User: The target is a helix-turn-helix domain-containing protein from Actinomycetes.

Target sequence: MYHSAIKNLMPDARRQLASRLRAMRLARFLTQHDLSERSGLGRATIARIEAGVTAPRMRTVRALAQALDVAPGELVPDPESLWREGL

Starting antibody Fv, with heavy (HC) and light (LC) chains each numbered sequentially: VH: EVQLVESGGGLVQPGGSLRLSCAASGYTFSGYPMNWVRQAPGKGLEWMGWIVGGDGSTIYADSVKGRFTFSLDTSKSTAYLQMNSLRAEDTAVYYCARDPSYNDGSYWGQGTLVTVSS VL: DIQMTQSPSSLSASVGDRVTITCKASQNVNDELAWYQQKPGKAPKALIYSADSLQSGVPYRFSGSGSGTDFTLTISSLQPEDFATYYCQQQHDLPLTFGQGTKVEIK

A model of the two together, with the target as the first chain:
């Protein structure tokens, strides 16, 4: 039975966040550098999140949401899918 | 269980080319950036750039941009570093490495030595 | 580019001593800083990520602190196996950059 792919929410949640973040950024005609300036986050951090390889901290999601003028839940509808162990 | 093994280092003349390999085992190749880091003899660590397995996006440090190319072959779980127009200052041990991360460890290969000398 | 400057460049200490190494960034890097240990002839090994988070399998005598531009790695009671060179690396902005290293020698 292929259990790990179905039950592993962290990789799926990271990919979904990456896709939403990229879509919202491009819809506003922002480069990753522009989003870095707006959010105060490093360009490397934004690049890792958009690559789907990092589960950002809650404060990072809030900074991105504020920079994009959206509610954090629009980026991460299910916060427990990203931070099962942290918060 | 996760291992990274670099190979392909050796002696090359200035202006020459060399391809390094970084073979990965014990994990899914996608997910984390694969970094290339070098260390000249007796010197500190220098980040040269990364490649991301998902979309193949790359970032290069200015010191190597235009001369070095990163690539992946996911079917072989191997990353490649193509080095062209080599200079004496490229003499170093070359490492491939995964970043430290909140949810997973950090892994480095043992390195492969490249010597650029006439 | 963000320049990382470590202090001291080298130090000698006895087994059991408290050792402190500092790393200063030329610009704010938030908490996006890693610490590595490298023994002669070996690849670096990650000790700390996100400034203060201990990597799995690393002894509790290692700790990290700081944010913004000023960061510290502390070894609370130096052991013989801690003889190595230590590097910080900012992971905030591109290119990623390392400090120049701190060599720790055991008397």
């Amino acid at each position: 039975m292929y259990h790990s792919a179905i039950k592993n929410l962290m990789p799926d949640a990271r990919r979904q966040l990456a896709s939403r973040l990229r879509a919202m950024r491009l819809a506003r005609f922002l480069t990753q550098h522009d989003l870095s300036e707006r959010s105060g986050l490093g360009r490397a951090t934004i690049a890792r999140i958009e690559a789907g390889v990092t589960a950002p901290r809650m404060r990072t999601v809030r900074a991105l949401a504020q920079a994009l003028d959206v509610a954090p839940g629009e980026l991460v509808p299910d916060p427990e899918s990203l931070w099962r162990e942290g918060l | 269980e996760v291992q990274l093994v670099e190979s392909g280092g050796g002696l090359v003349q200035p202006g020459g080319s060399l391809r390094l390999s970084c073979a990965a085992s014990g994990y899914t190749f996608s997910g984390y950036p694969m970094n290339w880091v070098r260390q000249a003899p007796g010197k500190g660590l220098e980040w040269m750039g990364w490649i991301v397995g998902g979309d193949g996006s790359t970032i290069y440090a200015d010191s190597v941009k235009g001369r070095f190319t990163f690539s992946l072959d996911t079917s072989k779980s191997t990353a490649y570093l193509q080095m062209n127009s080599l200079r004496a200052e490229d003499t170093a041990v070359y490492y491939c490495a995964r970043d430290p991360s909140y949810n997973d460890g950090s892994y480095w290969g043992q390195g492969t030595l490249v010597t650029v000398s006439s | 580019d963000i320049q990382m400057t470590q202090s001291p460049s080298s130090l000698s200490a006895s087994v059991g001593d408290r050792v402190t190494i500092t790393c200063k960034a030329s610009q704010n890097v938030n908490d996006e800083l890693a610490w590595y240990q490298q023994k002669p002839g070996k690849a670096p090994k990650a000790l700390i990520y996100s400034a203060d988070s201990l990597q799995s399998g690393v002894p509790y005598r290692f700790s990290g602190s700081g944010s913004g531009t000023d960061f510290t790695l502390t070894i609370s009671s130096l052991q013989p196996e801690d003889f190595a060179t230590y590097y910080c690396q900012q992971q905030h902005d591109l290119p990623l950059t390392f400090g120049q290293g701190t060599k720790v020698e055991i008397k």

Reply: Every structure and binding outcome here is predicted by modelling, not measured.

User: HC Gly31, in CDR-H1, grazes target Val53. Does HC Gly31Lys bind more firmly than the starting design, our baseline?

Reply: No, about as firmly, the prediction says. Lysine also only grazes Val53, apparently adding little, so the baseline stays.

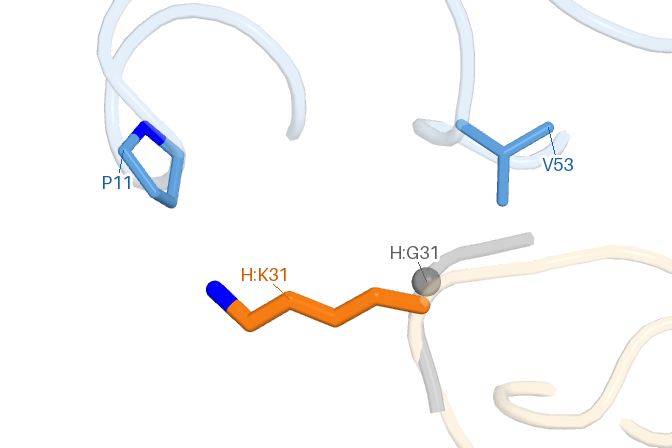
HC Gly31Lys near target Pro11 and Val53, with the old side chain gray, the new one orange and target residues blue. Here and below, any dashes link polar atoms that lie close in one sampled model; the text follows the consensus of the predictions, so the two can differ.

User: LC Asp93, in CDR-L3, lightly touches target Arg43 and Ala44. Does LC Asp93Tyr retain, exceed or fall short of baseline binding?

Reply: It is predicted to fall short and is dropped. The modelled pose is too uncertain to assign contacts, though an acid plausibly suits Arg43 better than a bulky ring.

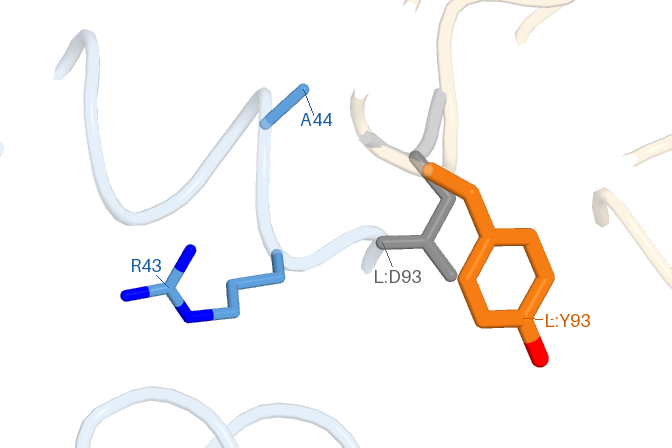
LC Asp93Tyr near target Arg43 and Ala44.

User: HC Ser101, in CDR-H3, has no stable contact, and LC Leu94 rests on target Ala44. Is HC Ser101Asn + LC Leu94Phe a better binder?

Reply: Yes, far better in the prediction, and it becomes the baseline. Phe94 packs against Arg43 and Ala44, its backbone hydrogen-bonding to Arg43, while Asn101 brushes target Arg48. HC Tyr102 replaces HC Pro33 against target Val53. The ring's broader coverage may help, but neither swap is tested alone.

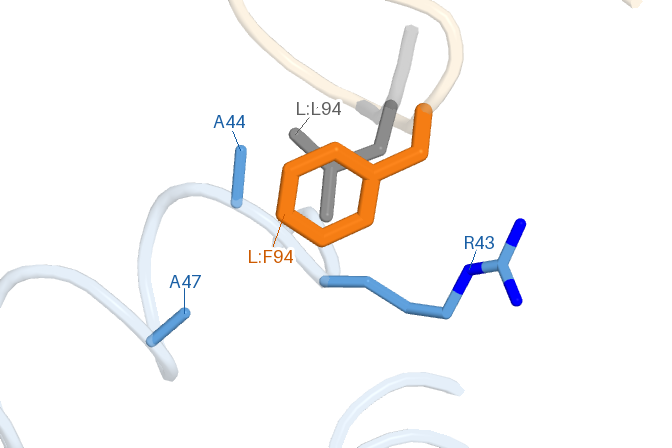
LC Leu94Phe with target Arg43, Ala44 and Ala47.

User: HC Tyr32 lies against target Val53, and LC Phe94 covers target Arg43 and Ala44. Does HC Tyr32Leu + LC Phe94Glu raise, lower or preserve binding?

Reply: It preserves predicted binding, so the baseline stands. The pose shifts, Leu32 only skims Val53, and Glu94 takes over a salt bridge to Arg43 from LC Asp93. Gains and losses seem to cancel.

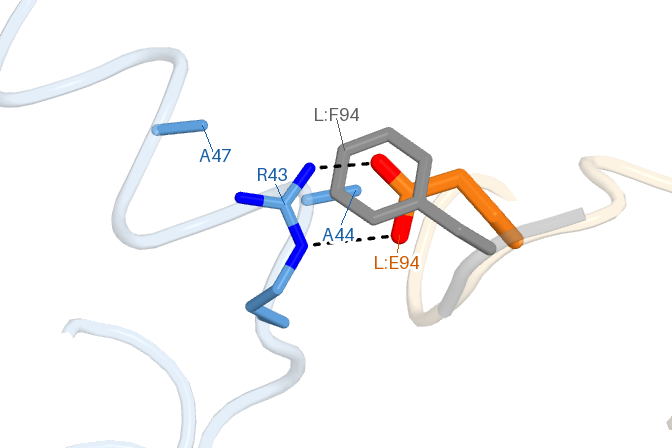
LC Phe94Glu with target Arg43, Ala44 and Ala47.

User: HC Asp55 has no stable contact, and HC Asn103 packs against target Leu87. LC Asp31 forms a salt bridge with target Arg57, which LC Ser50 grazes. Does HC Asp55Tyr + HC Asn103Ser + LC Asp31Asn + LC Ser50Phe hold more firmly?

Reply: No, the computed hold is similar, and none is kept. Tyr55 reaches target Arg22, Ser103 loses contact, and Asn31 and Phe50 only brush Arg57. New packing may offset the lost salt bridge.

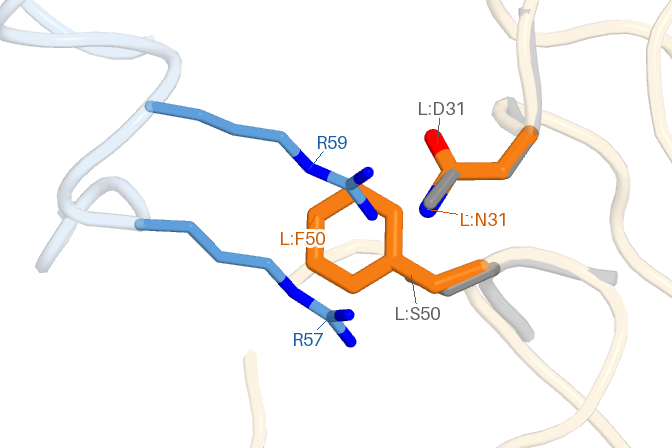
LC Asp31Asn + LC Ser50Phe near target Arg57 and Arg59.

User: LC His92 packs against target Leu41 and Gly42, with backbone-to-backbone hydrogen bonds to Arg43 and Ala44. Does LC His92Ser retain, exceed or fall short of baseline binding?

Reply: It exceeds it in the model and becomes the baseline. Ser92 gives up the packing but extends the backbone bonding to target Thr45, and LC Asp93 gains a hydrogen bond to Arg43's backbone. A small side chain probably lets the loop settle against the start of this helix.

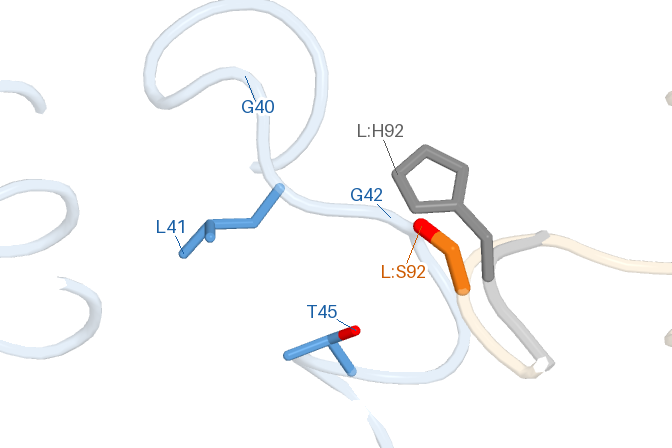
LC His92Ser with target Gly40, Leu41, Gly42 and Thr45.

User: LC Ser92 makes those backbone bonds, and LC Phe94 covers target Arg43 and Ala44. Is LC Ser92Pro + LC Phe94Ile a better binder?

Reply: No, it is predicted to be poorer and is set aside. Pro92 keeps the bonds and Ile94 still packs, but position 94's backbone bond to Arg43 disappears. So do the salt bridges from LC Asp93 to Arg43 and LC Asp52 to target Arg57. Either swap might unsettle the loop.

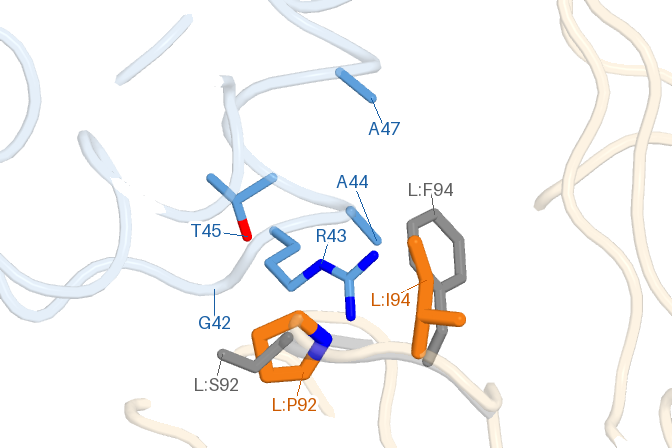
LC Ser92Pro + LC Phe94Ile along target Gly42 to Thr45 and Ala47.

User: HC Gly31 skims target Ala51 and Val53, while HC Asp99 packs against target Arg48 and forms a salt bridge with it. What does HC Gly31Lys + HC Asp99Gly do to binding?

Reply: It sharply lowers predicted binding, so the baseline holds. Gly99 makes no lasting contact, and Lys31 sits near the like charge of target Arg15. Lysine was tolerated in round one, which points toward the emptied position 99, though repulsion may contribute here.

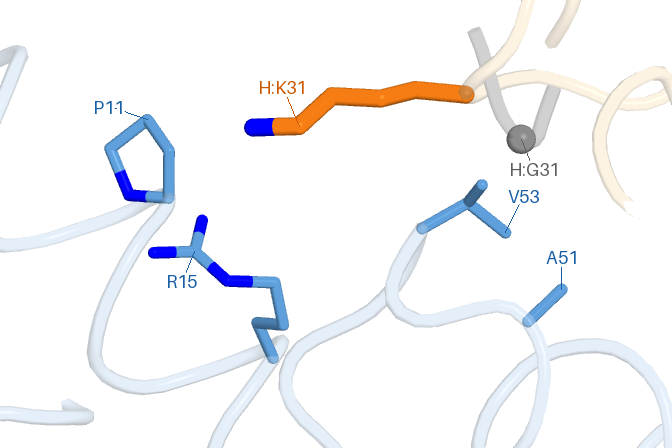
HC Gly31Lys with target Pro11, Arg15, Ala51 and Val53.

User: HC Tyr102 rests on target Ala55. Does HC Tyr102Ile bind more firmly?

Reply: No, just as firmly in the model, leaving the baseline unchanged. Ile102 packs against target Val53 instead, seemingly trading one hydrophobic contact for another.

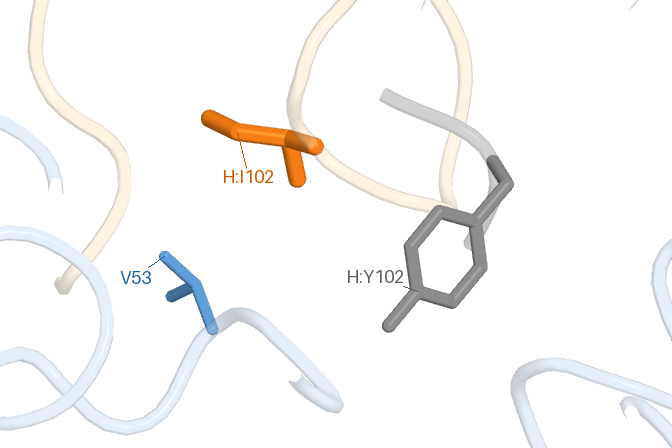
HC Tyr102Ile near target Val53, with the old binder laid onto the new pose.

User: HC Asn103 grazes target Glu85, and LC Ser92 bonds to the backbone of target Arg43, Ala44 and Thr45. Does HC Asn103Arg + LC Ser92Ile match baseline binding?

Reply: It is expected to fall short and is discarded. Arg103 gains a salt bridge with Glu85, but Ile92, packed against target Gly42, keeps only the bond to Ala44. LC Asp52 also loses its bridge to target Arg57. Bulk at 92 may again hinder backbone pairing.

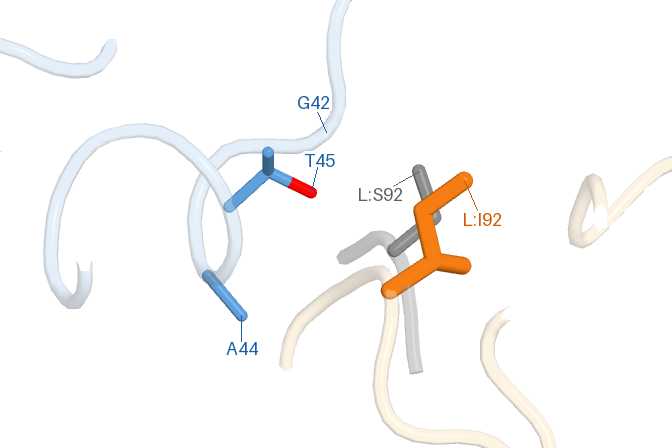
LC Ser92Ile with target Gly42, Ala44 and Thr45.

User: HC Gly31 skims target Ala51 and Val53, and LC Phe94 covers target Arg43 and Ala44. Is HC Gly31Ser + LC Phe94Val a better binder?

Reply: No, it is far poorer by prediction, so neither carries forward. Ser31 grazes Val53, Val94 hardly reaches Arg43 or Ala44, and both LC 92 and 94 lose their backbone bonds to Arg43. Valine is probably too short, although Ser31 could share responsibility.

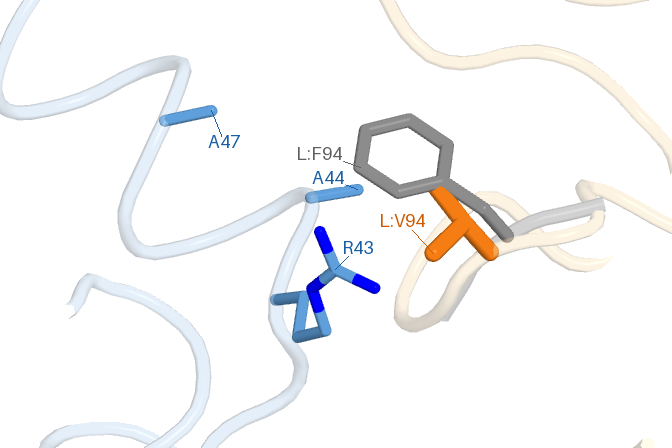
LC Phe94Val with target Arg43, Ala44 and Ala47.

User: LC Ser53, in CDR-L2, brushes target Arg57. Does LC Ser53Asn raise, lower or preserve binding?

Reply: It preserves modelled binding, and the baseline stays. Asparagine makes the same glancing contact, suggesting little depends on it.

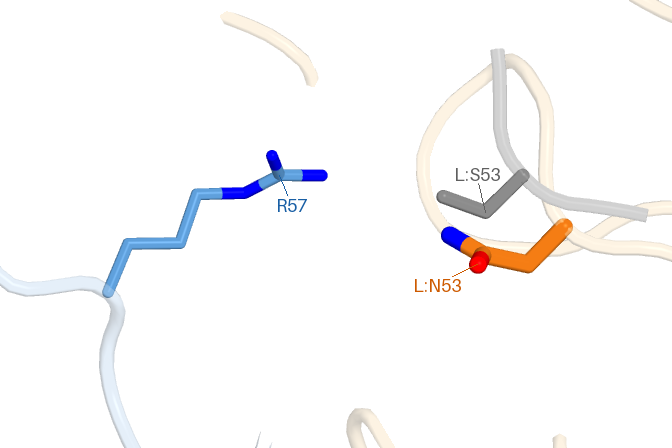
LC Ser53Asn near target Arg57.

User: LC Ser53 brushes target Arg57, and LC Gln91's backbone hydrogen-bonds to target Arg48. Does LC Ser53Ile + LC Gln91Asn hold more firmly?

Reply: No, the predicted hold is comparable, so neither is adopted. Ile53 loses contact, as does LC Asp52's bridge to Arg57. Asn91 keeps the bond to Arg48, presumably because it uses the backbone.

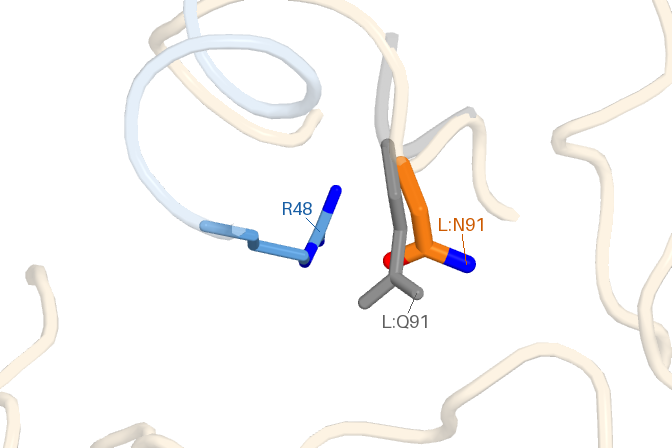
LC Gln91Asn beside target Arg48.

User: HC Tyr32 lies against target Val53, and HC Asn103 grazes target Glu85. Does HC Tyr32Asn + HC Asn103His retain baseline binding?

Reply: It retains it in the model, without displacing the baseline. Asn32 only skims Val53, while His103 packs against target Lys7. The changes may balance, or both positions may matter little.

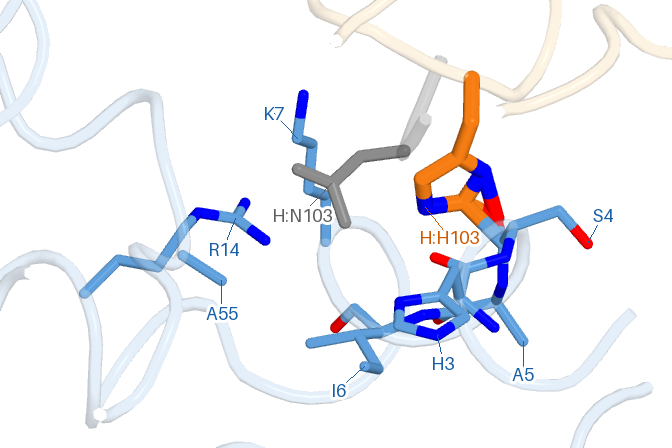
HC Asn103His with target His3 to Lys7, Arg14 and Ala55.

User: HC Ser30 and HC Pro33 graze target Val53, HC Asp99 pairs with target Arg48, and HC Tyr102 rests on target Ala55. Is HC Ser30Thr + HC Pro33Leu + HC Asp99Asn + HC Tyr102Ile a better binder?

Reply: Yes, it is predicted to be better and becomes the baseline. Thr30 makes no stable contact, but Leu33 packs against Arg48 and Val53, and Ile102 against target Ala55, Arg57 and Trp83. Asn99 exchanges its salt bridge for a hydrogen bond to Val53's backbone, while HC Asn101 bonds to Ala55's. Ile102 alone made no clear difference, so the gain likely needs other swaps in the set.

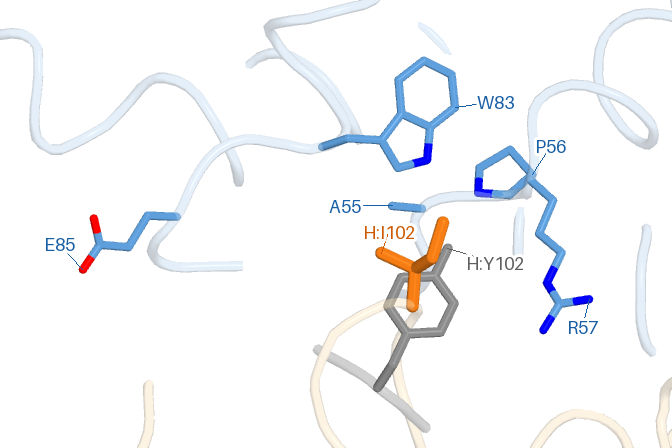
HC Tyr102Ile with target Ala55, Pro56, Arg57, Trp83 and Glu85.

User: Which design is best overall?

Reply: That one, which combines rounds three, six and fifteen. It has a confidently modelled interface and is predicted to bind far better than the start.

Final sequence: VH: EVQLVESGGGLVQPGGSLRLSCAASGYTFTGYLMNWVRQAPGKGLEWMGWIVGGDGSTIYADSVKGRFTFSLDTSKSTAYLQMNSLRAEDTAVYYCARNPNINDGSYWGQGTLVTVSS VL: DIQMTQSPSSLSASVGDRVTITCKASQNVNDELAWYQQKPGKAPKALIYSADSLQSGVPYRFSGSGSGTDFTLTISSLQPEDFATYYCQQQSDFPLTFGQGTKVEIK

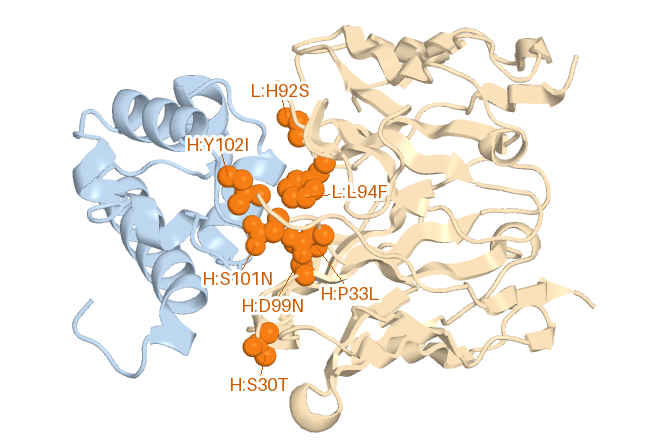
The whole final complex, with the target pale blue, the binder pale orange and side chains that differ from the start as orange spheres.

User: What does this target want from a binder?

Reply: The predictions favor a close fit of CDR-L3 to target Arg43 and Ala44: small serine at LC 92 for backbone pairing, aspartate at 93 and phenylalanine at 94. Glutamate at 94 holds level in one pairing.

Acids meet the target's arginines, with LC Glu32 at Arg48, LC Asp31 at Arg57 and Arg59, and LC Asp52 at Arg57, though not every bridge seems essential. Hydrophobic HC Trp50, Leu33, Val52 and Ile102 cover the surface from target Ala44 to Ala55, while polar HC Asn99 and Asn101 bond to exposed target backbone.

The predictions discourage tyrosine at LC 93. Less certainly, since these come only in pairs, they also discourage proline or isoleucine at LC 92, valine or isoleucine at LC 94, and glycine at HC 99.